# Fitting a nanobody to the acidic helices of an Hpt domain

A surface rich in carboxylates poses a chemical problem: its charged groups are comfortable in water, and a binder that covers them must make up for the water it displaces. This site on a bacterial Hpt domain-containing protein mixes such groups with exposed hydrophobic side chains and small polar ones, so neighboring binder residues face very different surroundings.

The target sequence is: MNDQPIFDKAGALERVEDDTELFFELIEMFFEDYDEQVTSIQSAISSSAAKELEETAHSIKSALGNIGAMKAYSLAYELEKLGREGSPNEGADLLGQLKESISLFQEEVESFRSSL

The starting nanobody is: QVQLVESGGGLVQAGDSLRLSCAASGRNVRPYIVAWFRQAPGKEREFVAAINLLRGTTYYADSVRGRFTISKDNAKNTVNLRMNSLKSEDTAIYYCAASTDVFAKDFDLAEEYYYWGQGTQVTVSS

Modelled complex:
Amino acid sequence: MNDQPIFDKAGALERVEDDTELFFELIEMFFEDYDEQVTSIQSAISSSAAKELEETAHSIKSALGNIGAMKAYSLAYELEKLGREGSPNEGADLLGQLKESISLFQEEVESFRSSL
Amino acid sequence: QVQLVESGGGLVQAGDSLRLSCAASGRNVRPYIVAWFRQAPGKEREFVAAINLLRGTTYYADSVRGRFTISKDNAKNTVNLRMNSLKSEDTAIYYCAASTDVFAKDFDLAEEYYYWGQGTQVTVSS
């Protein structure tokens, strides 16, 4: 599952029926929420709050799928599973990988924006 | 952490109208599809109506088409269900449900919705 692309452009554009303006609106909305969502996930891990981890990971996973960040989506899915399975304190490495994948995703989206 | 809260239920007579509202509380959730489901005593939960908040597209179960209208109230940031020409068979607990997936093809399936309210009772007497 970790061989998902950083940015699945085709899938993301399919979801918005090729409306690139809408796609970039979703991008903007994601990054407006991003710092708070990561903070919530970190807090759930640090406090061993399994239900909180499941819910916050689910939320960011859904947003990542909407914008085609599929590697990050897979990492958020693993965090959600840790919360569901009652092991929230094991998520630190996954969260680090998630943040790195989102940084790379942002670079690919900027490249896409410049190509238009 | 995220809660959907329904309001507007109550007891009315057949032929009356009623408006239900669904509001989300909490942070870090951006729903893109909101739906109403209902469950009458002894029956399975059934789909009533859905709205795609990005596209504005609405969907209705056959049993309510033409009588019920789902809409977004941007001023109050709620999703409303206007129920006209109510019948006794509309008696049920009405649930608001939400999905954060921007494109959900199976909008009438309860398993497509992660977020649920606790429900509001609508009772239609003859």
């Amino acid at each position: 599952m970790n061989d998902q692309p950083i940015f699945d452009k085709a899938g993301a554009l399919e979801r918005v029926e090729d409306d690139t303006e809408l796609f970039f609106e979703l991008i903007e909305m994601f990054f407006e929420d991003y710092d708070e969502q990561v903070t919530s996930i970190q807090s759930a891990i640090s406090s061993s709050a399994a239900k909180e981890l499941e819910e916050t990971a689910h939320s960011i996973k859904s947003a990542l799928g909407n914008i085609g960040a599929m590697k990050a989506y897979s990492l958020a899915y693993e965090l959600e599973k840790l919360g569901r399975e009652g092991s929230p304190n094991e998520g630190a490495d996954l969260l680090g990988q998630l943040k790195e994948s989102i940084s790379l995703f942002q670079e690919e989206v900027e490249s896409f924006r410049s190509s238009l | 952490q995220v809660q959907l809260v329904e309001s507007g239920g109550g007891l009315v007579q057949a032929g009356d109208s009623l408006r239900l509202s669904c509001a989300a509380s909490g942070r870090n959730v951006r729903p893109y599809i909101v739906a109403w489901f209902r469950q009458a005593p002894g029956k399975e939960r059934e789909f009533v109506a859905a709205i795609n908040l990005l596209r504005g597209t609405t969907y209705y179960a056959d049993s309510v088409r033409g009588r019920f209208t789902i809409s977004k109230d941007n001023a109050k940031n709620t999703v409303n269900l206007r129920m006209n020409s109510l019948k006794s068979e509309d008696t049920a607990i009405y649930y608001c449900a939400a999905s954060t997936d921007v494109f959900a093809k199976d909008f009438d399936l309860a398993e497509e919705y992660y977020y649920w309210g606790q429900g509001t009772q609508v009772t239609v007497s003859s």

Residues are numbered sequentially along each chain, without an antibody numbering scheme. Every complex described here is a computed model, and every binding outcome is a prediction rather than a measurement.

At the start, the nanobody's CDR1 loop forms salt bridges from R27 to target E36 and from R30 to target E32 and D33. Binder Y32 and L54 rest on a hydrophobic patch made of target L22, L26 and M29, while binder R55 pairs with target E17. CDR3 runs past target R15, H58, S62 and N66. Each design is built from, and compared with, the best one so far, called the template.

## CDR3 along target H58, S62 and N66

The predicted effect of Y115H on binding, judged against the template, is a reduction. Binder Y115 lies against target H58, whereas histidine finds no lasting partner. Elsewhere, binder L54 gains target M29 and binder N28 leaves target E36. The smaller, more polar ring may be a poorer fit beside H58.

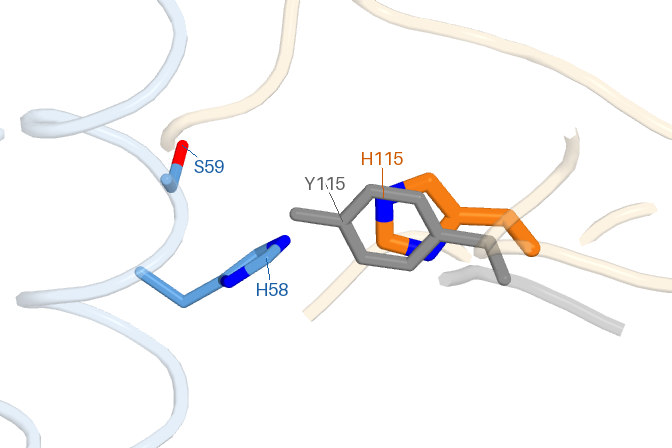
Y115H near target H58 and S59, with the old side chain in gray, the new one in orange and target residues in blue. These views use one predicted model apiece and draw its polar contacts as dashes; the text counts only contacts that most of the models share.

Relative to the template, T100H/Y114S is predicted to strongly disfavor complex formation. Binder T100 hydrogen bonds to target S62 and, through the backbone, to S62 and N66, while binder Y114 leans on target H58. The variant cannot be placed reliably on the target. Crowding at 100 and loss of the ring at 114 are both plausible causes.

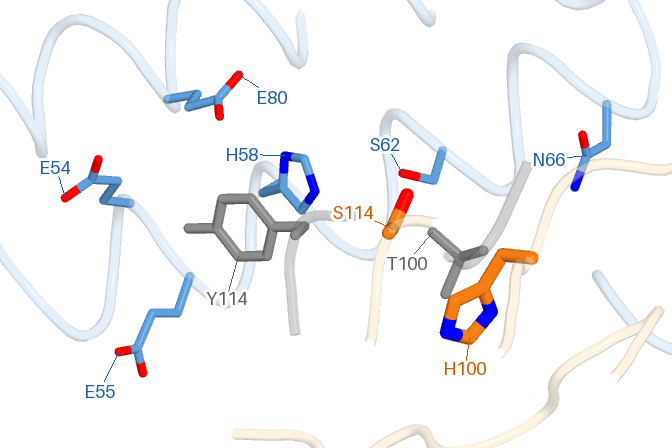
T100H/Y114S with target E54, E55, H58, S62, N66 and E80.

According to the structural model, F103I/Y114H decreases binding. Isoleucine still meets target R15 and histidine still meets target H58, although neighboring binder Y115 loses H58 and binder N28 gains a backbone hydrogen bond to target Q37. The smaller side chains may cover their partners less well, but neither replacement can be blamed alone.

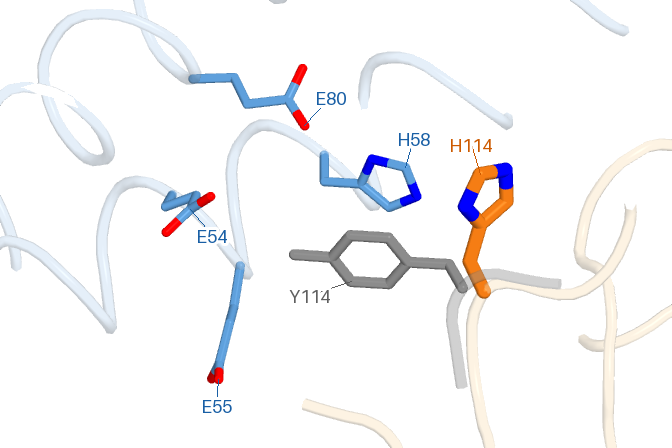
Y114H with target E54, E55, H58 and E80.

Put simply, T100L is expected to make this binder stick about as tightly as before. Leucine gives up threonine's hydrogen bonds to target S62, keeps the backbone bond to N66, and nestles against S59 and S62. Packing seems to compensate for the lost polar contacts. With no gain, the template keeps threonine.

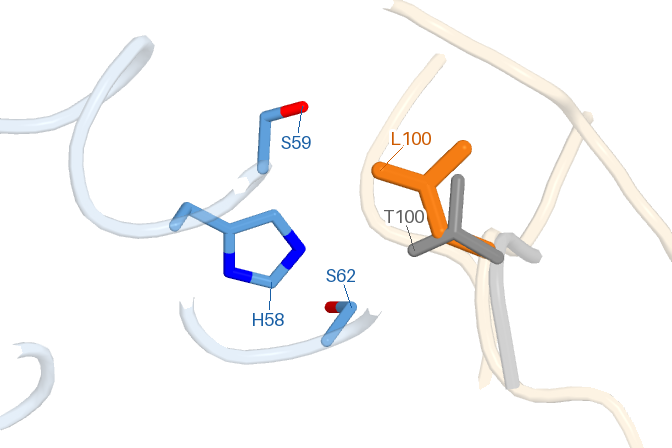
T100L with target H58, S59 and S62.

The computed effect of Y115R on binding is a large reduction. Tyrosine's ring against target H58 gives way to a long, flexible cation, and no dependable complex emerges. Together with Y115H, this suggests that the position prefers tyrosine's broad, neutral ring, and that an acidic target does not welcome positive charge everywhere.

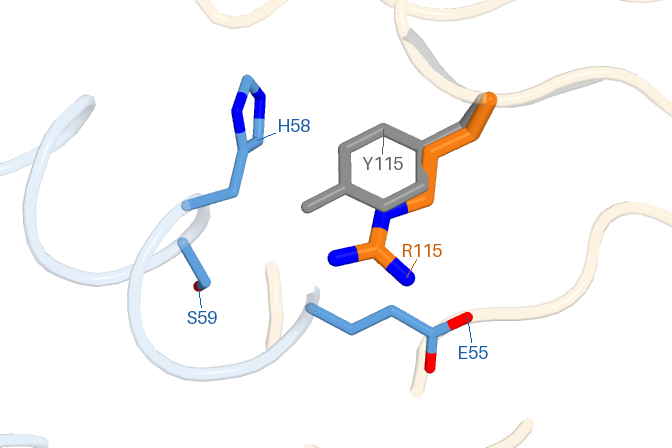
Y115R laid onto the earlier design's pose, with target E55, H58 and S59.

Compared with the template, V102D seems to weigh heavily against complex formation in the model. Binder V102 sits against target N66 and forms a backbone hydrogen bond with it. With aspartate, the binding arrangement becomes uncertain. A likely reason is the cost of pulling a carboxylate out of water into a spot that suits valine.

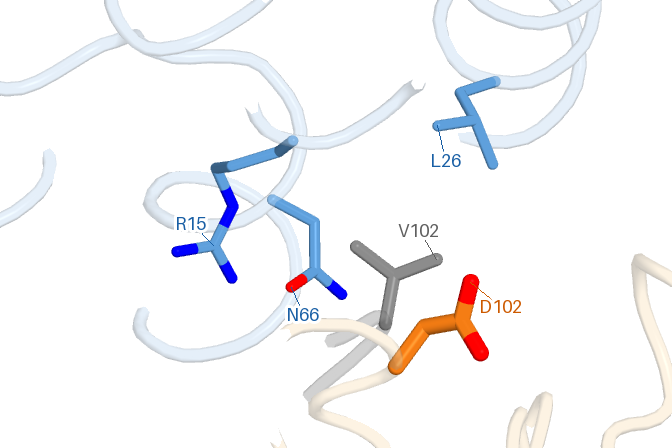
V102D with target R15, L26 and N66.

## CDR1 and CDR2 around target L22, L26 and M29

The structural model indicates that Y32G/R55E sharply decreases binding. Glycine removes the ring that covers target L26 and M29, and glutamate puts a like charge where binder R55 pairs with target E17. The model settles on no trustworthy complex, and either replacement could contribute.

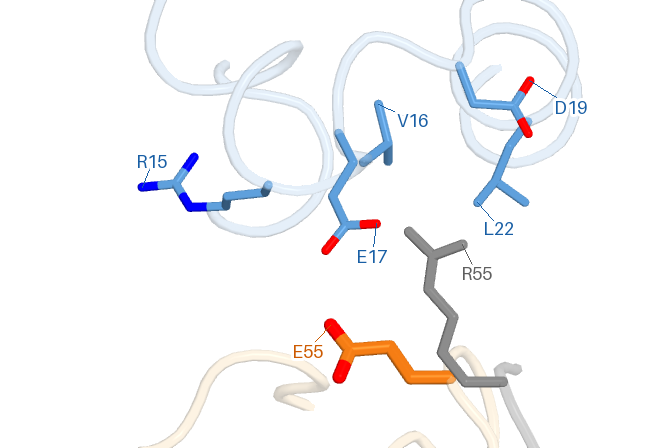
R55E with target R15, V16, E17, D19 and L22.

In plain terms, Y32F is predicted to make the binder stick more tightly. Phenylalanine covers target L26 and M29 just as tyrosine does, so the contacts alone do not explain the gain. Removing a hydroxyl from hydrophobic surroundings may make the ring cheaper to bury. Binder Y115 also loses target H58, so that contact is apparently dispensable here. Y32F enters the template.

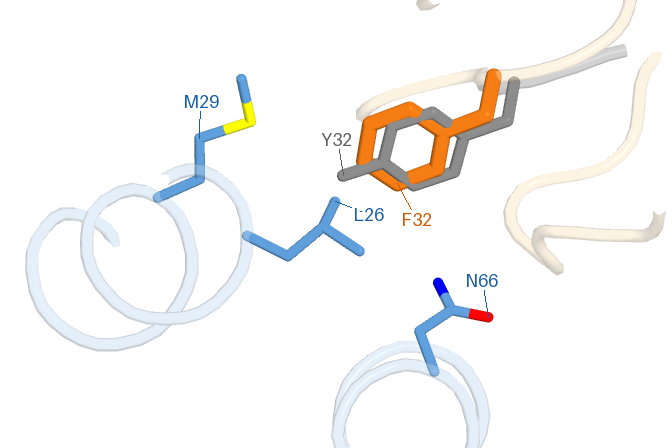
Y32F with target L26, M29 and N66.

Judged against this new template, the predicted effect of L54N is a reduction in binding. Binder L54 lies against target L22 and L26, whereas asparagine only grazes L22 and E25. Hydrogen bonds from binder N28 to target S40 and from binder D101 to target S62 also disappear. A polar amide appears to be a poor substitute for leucine on this greasy patch.

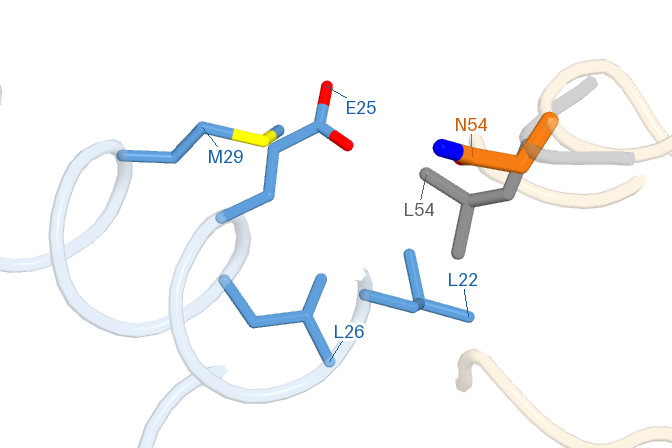
L54N with target L22, E25, L26 and M29.

Relative to the template, R55E alone is predicted to disfavor complex formation. Arginine's salt bridge to target E17 and hydrogen bond to the V16 backbone vanish, leaving glutamate brushing L22. Binder Y114 and Y115 gain contacts, but L54 loses target L26, and binder T100 and D101 lose backbone bonds to target S62. Repulsion from target E17 and nearby D19 could account for this shift.

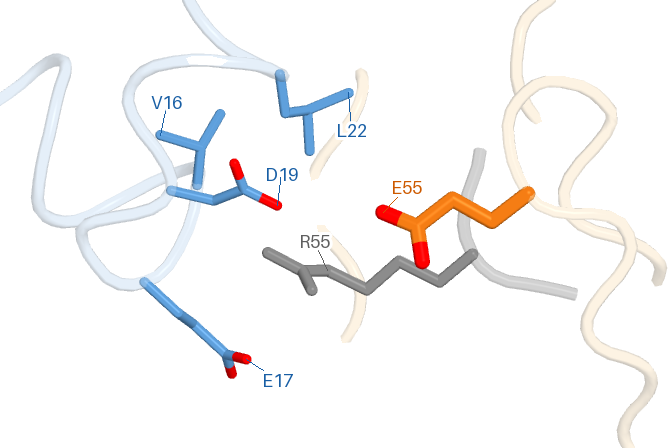
R55E with target V16, E17, D19 and L22.

According to the model, F32E/R55W greatly decreases binding. A carboxylate replaces the ring on target L26 and M29, while a bulky indole replaces the arginine paired with target E17. No convincing binding geometry results. Charge on the hydrophobic patch is a reasonable suspect, but this design does not separate it from the tryptophan.

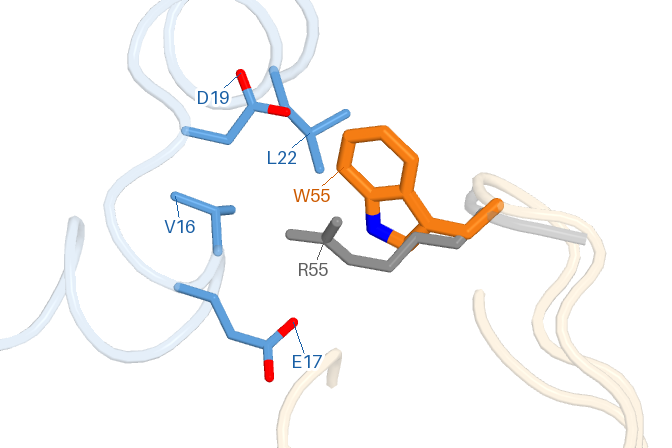
R55W laid onto the earlier design's pose, with target V16, E17, D19 and L22.

## CDR3 positions 100 to 103

Put simply, V102Q is expected to make the binder stick far less tightly. In this template, valine touches target L26 and N66 and makes backbone hydrogen bonds with R15 and N66. Glutamine retains only the backbone bond to N66. Binder T100 and D101 lose their backbone bonds to target S62, and new contacts from binder Y114 and Y115 do not compensate. As with aspartate, a polar side chain seems ill suited to this spot.

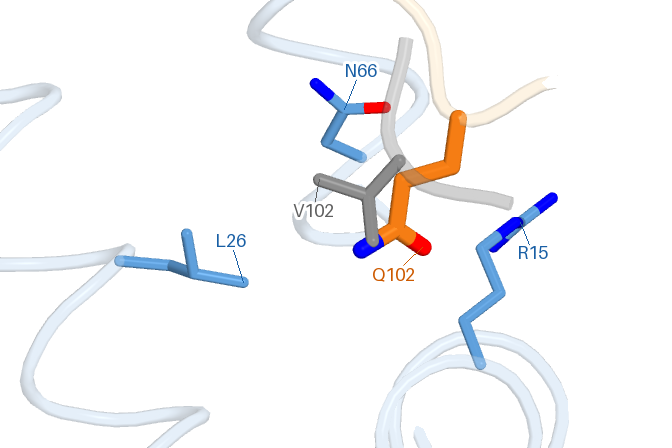
V102Q with target R15, L26 and N66.

The predicted effect of T100E on binding, judged against the template, is a large improvement. Glutamate trades threonine's bonds to target S62 for a hydrogen bond and close packing with S59, keeping the backbone bond to N66.

The binder also resettles. Its N28 leaves target Q37, S40 and S59, while its V2 and R27 form hydrogen bonds involving the backbone with target E55, and R27 meets target T56. Leucine also reaches S59 but brings no gain, so the new hydrogen bond and this rearrangement probably matter more than reach alone. T100E joins Y32F in the template.

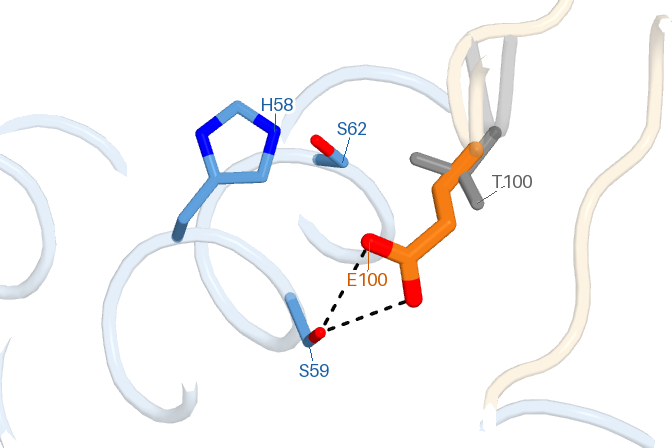
T100E with target H58, S59 and S62.

Relative to that template, F103Y seems to leave predicted complex formation essentially unaffected. Neither ring holds a persistent target contact here, so the added hydroxyl has little to gain or disturb. Binder R27 acquires a salt bridge to target E55 and binder V102 touches target L26, without a net benefit. Phenylalanine stays.

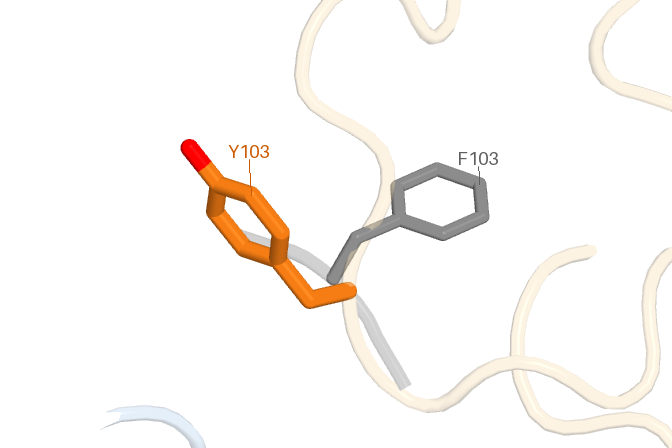
F103Y, with no target residue close enough to be drawn.

According to the structural model, E100Y severely decreases binding. The carboxylate bonded to target S59 is gone, and the variant has no well-defined placement. Threonine, leucine and glutamate all fit here, whereas both designs with a ring at 100 fare badly, although the histidine comes with a second replacement. The space may be too tight for a rigid aromatic group.

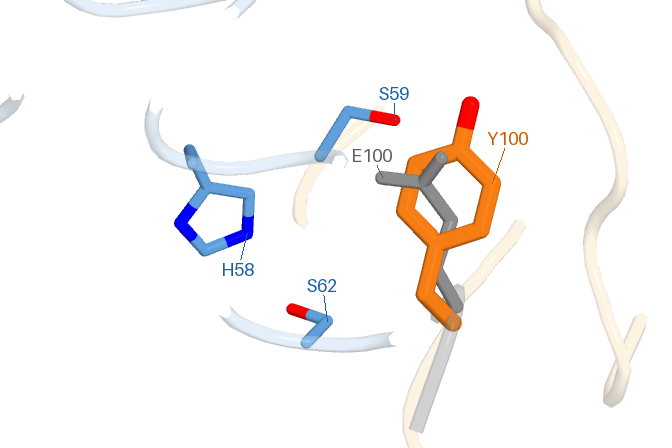
E100Y with target H58, S59 and S62.

## Positions 30 and 55 and the target's carboxylates

In short, R30N is predicted to make the binder stick much less tightly. Binder R30 lies across target M29 and forms salt bridges with target E32 and D33. Asparagine, short and neutral, makes only glancing contact with D33. Binder L54 also loses target L26, while Y114 and Y115 gain contacts at the other end of the site. Lost reach and lost charge probably both count.

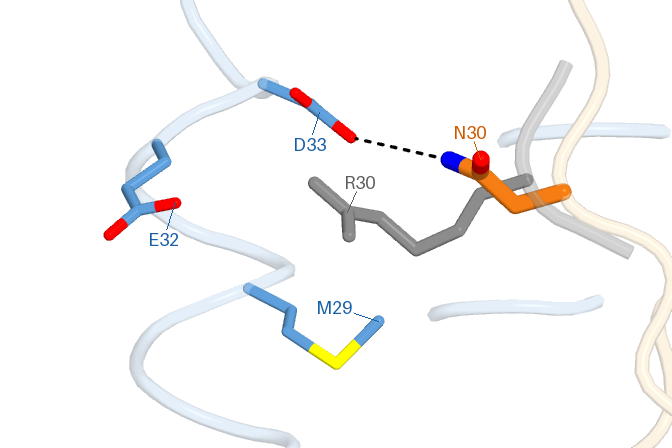
R30N with target M29, E32 and D33.

The computed effect of R55L/A110E on binding, judged against the template, is an improvement. Leucine abandons arginine's bonds to target V16 and E17 and only skims L22, while binder position 110 has no lasting target contact before or after. Elsewhere, binder F103 settles against target R15 and V16, binder R27 forms a salt bridge with target E55, and binder D101 loses a hydrogen bond to target S62.

Neither replacement can take sole credit. Still, the E17 salt bridge is evidently not essential, which suggests that the earlier R55E suffers from its negative charge and not simply from losing arginine. Both replacements enter the template.

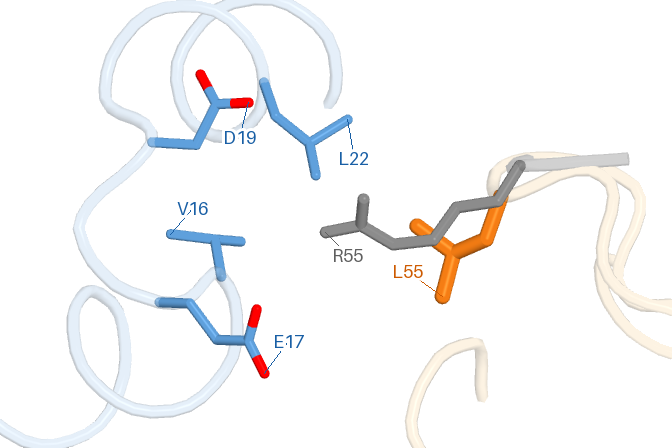
R55L with target V16, E17, D19 and L22.

Relative to this template, R30K is predicted to strongly disfavor complex formation. Lysine keeps the positive charge yet holds none of arginine's contacts with target M29, E32 and D33. Hydrogen bonds from binder Q1, V2 and R27 to target E52 and E55 are lost as well. Charge alone appears insufficient: arginine's longer reach and flat guanidinium may be what let it span neighboring carboxylates.

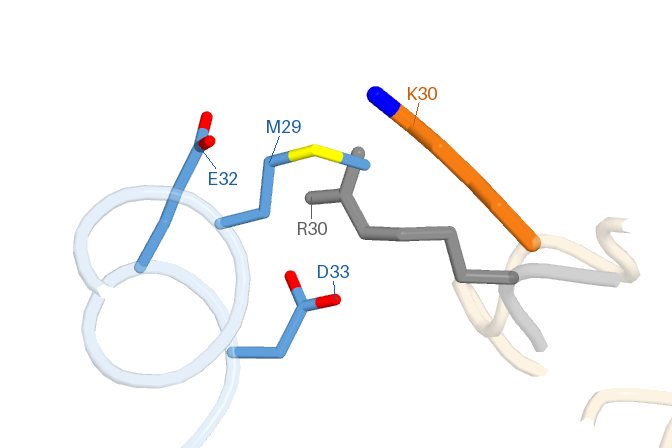
R30K with target M29, E32 and D33.

## What this surface asks of a binder

The best design carries Y32F/R55L/T100E/A110E. It is predicted to bind far better than the starting nanobody, and its interface is modeled with confidence.

Its sequence is: QVQLVESGGGLVQAGDSLRLSCAASGRNVRPFIVAWFRQAPGKEREFVAAINLLLGTTYYADSVRGRFTISKDNAKNTVNLRMNSLKSEDTAIYYCAASEDVFAKDFDLEEEYYYWGQGTQVTVSS

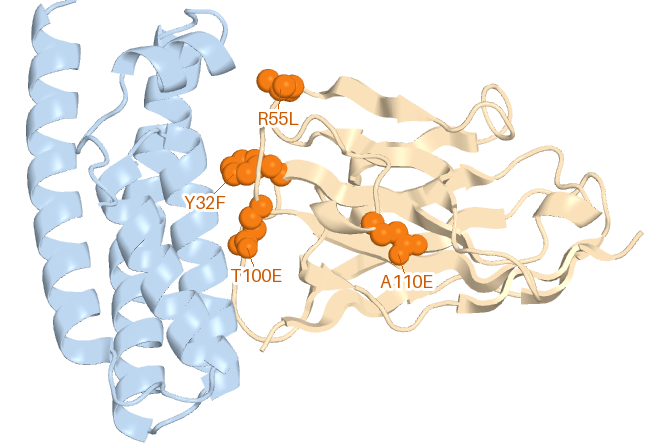
The whole final complex, with the target in pale blue, the binder in pale orange and the side chains that differ from the start as orange spheres.

The predictions favor a hydrophobic center flanked by precisely placed polar groups. Binder positions 32 and 54 cover target L22, L26 and M29, best with phenylalanine and leucine among the residues tried, and position 102 prefers compact, nonpolar valine beside target N66. On one flank, position 30 calls specifically for arginine against target E32 and D33. On the other, position 100 favors glutamate reaching target S59, with binder R27 and the N-terminus gathered around target E55.

The models also support keeping F103 near target R15 and V16, and the tyrosines at 114 and 115 near target H58 and S59, although the evidence for 103 and 114 comes from paired replacements. Position 55 can do without a salt bridge and accepts leucine, at least alongside A110E.

The changes to avoid, according to these predictions, are polar side chains at 54 or 102, loss of the ring at 32, an aromatic ring at 100, negative charge at 55, histidine or arginine at 115, and even the seemingly conservative lysine at 30.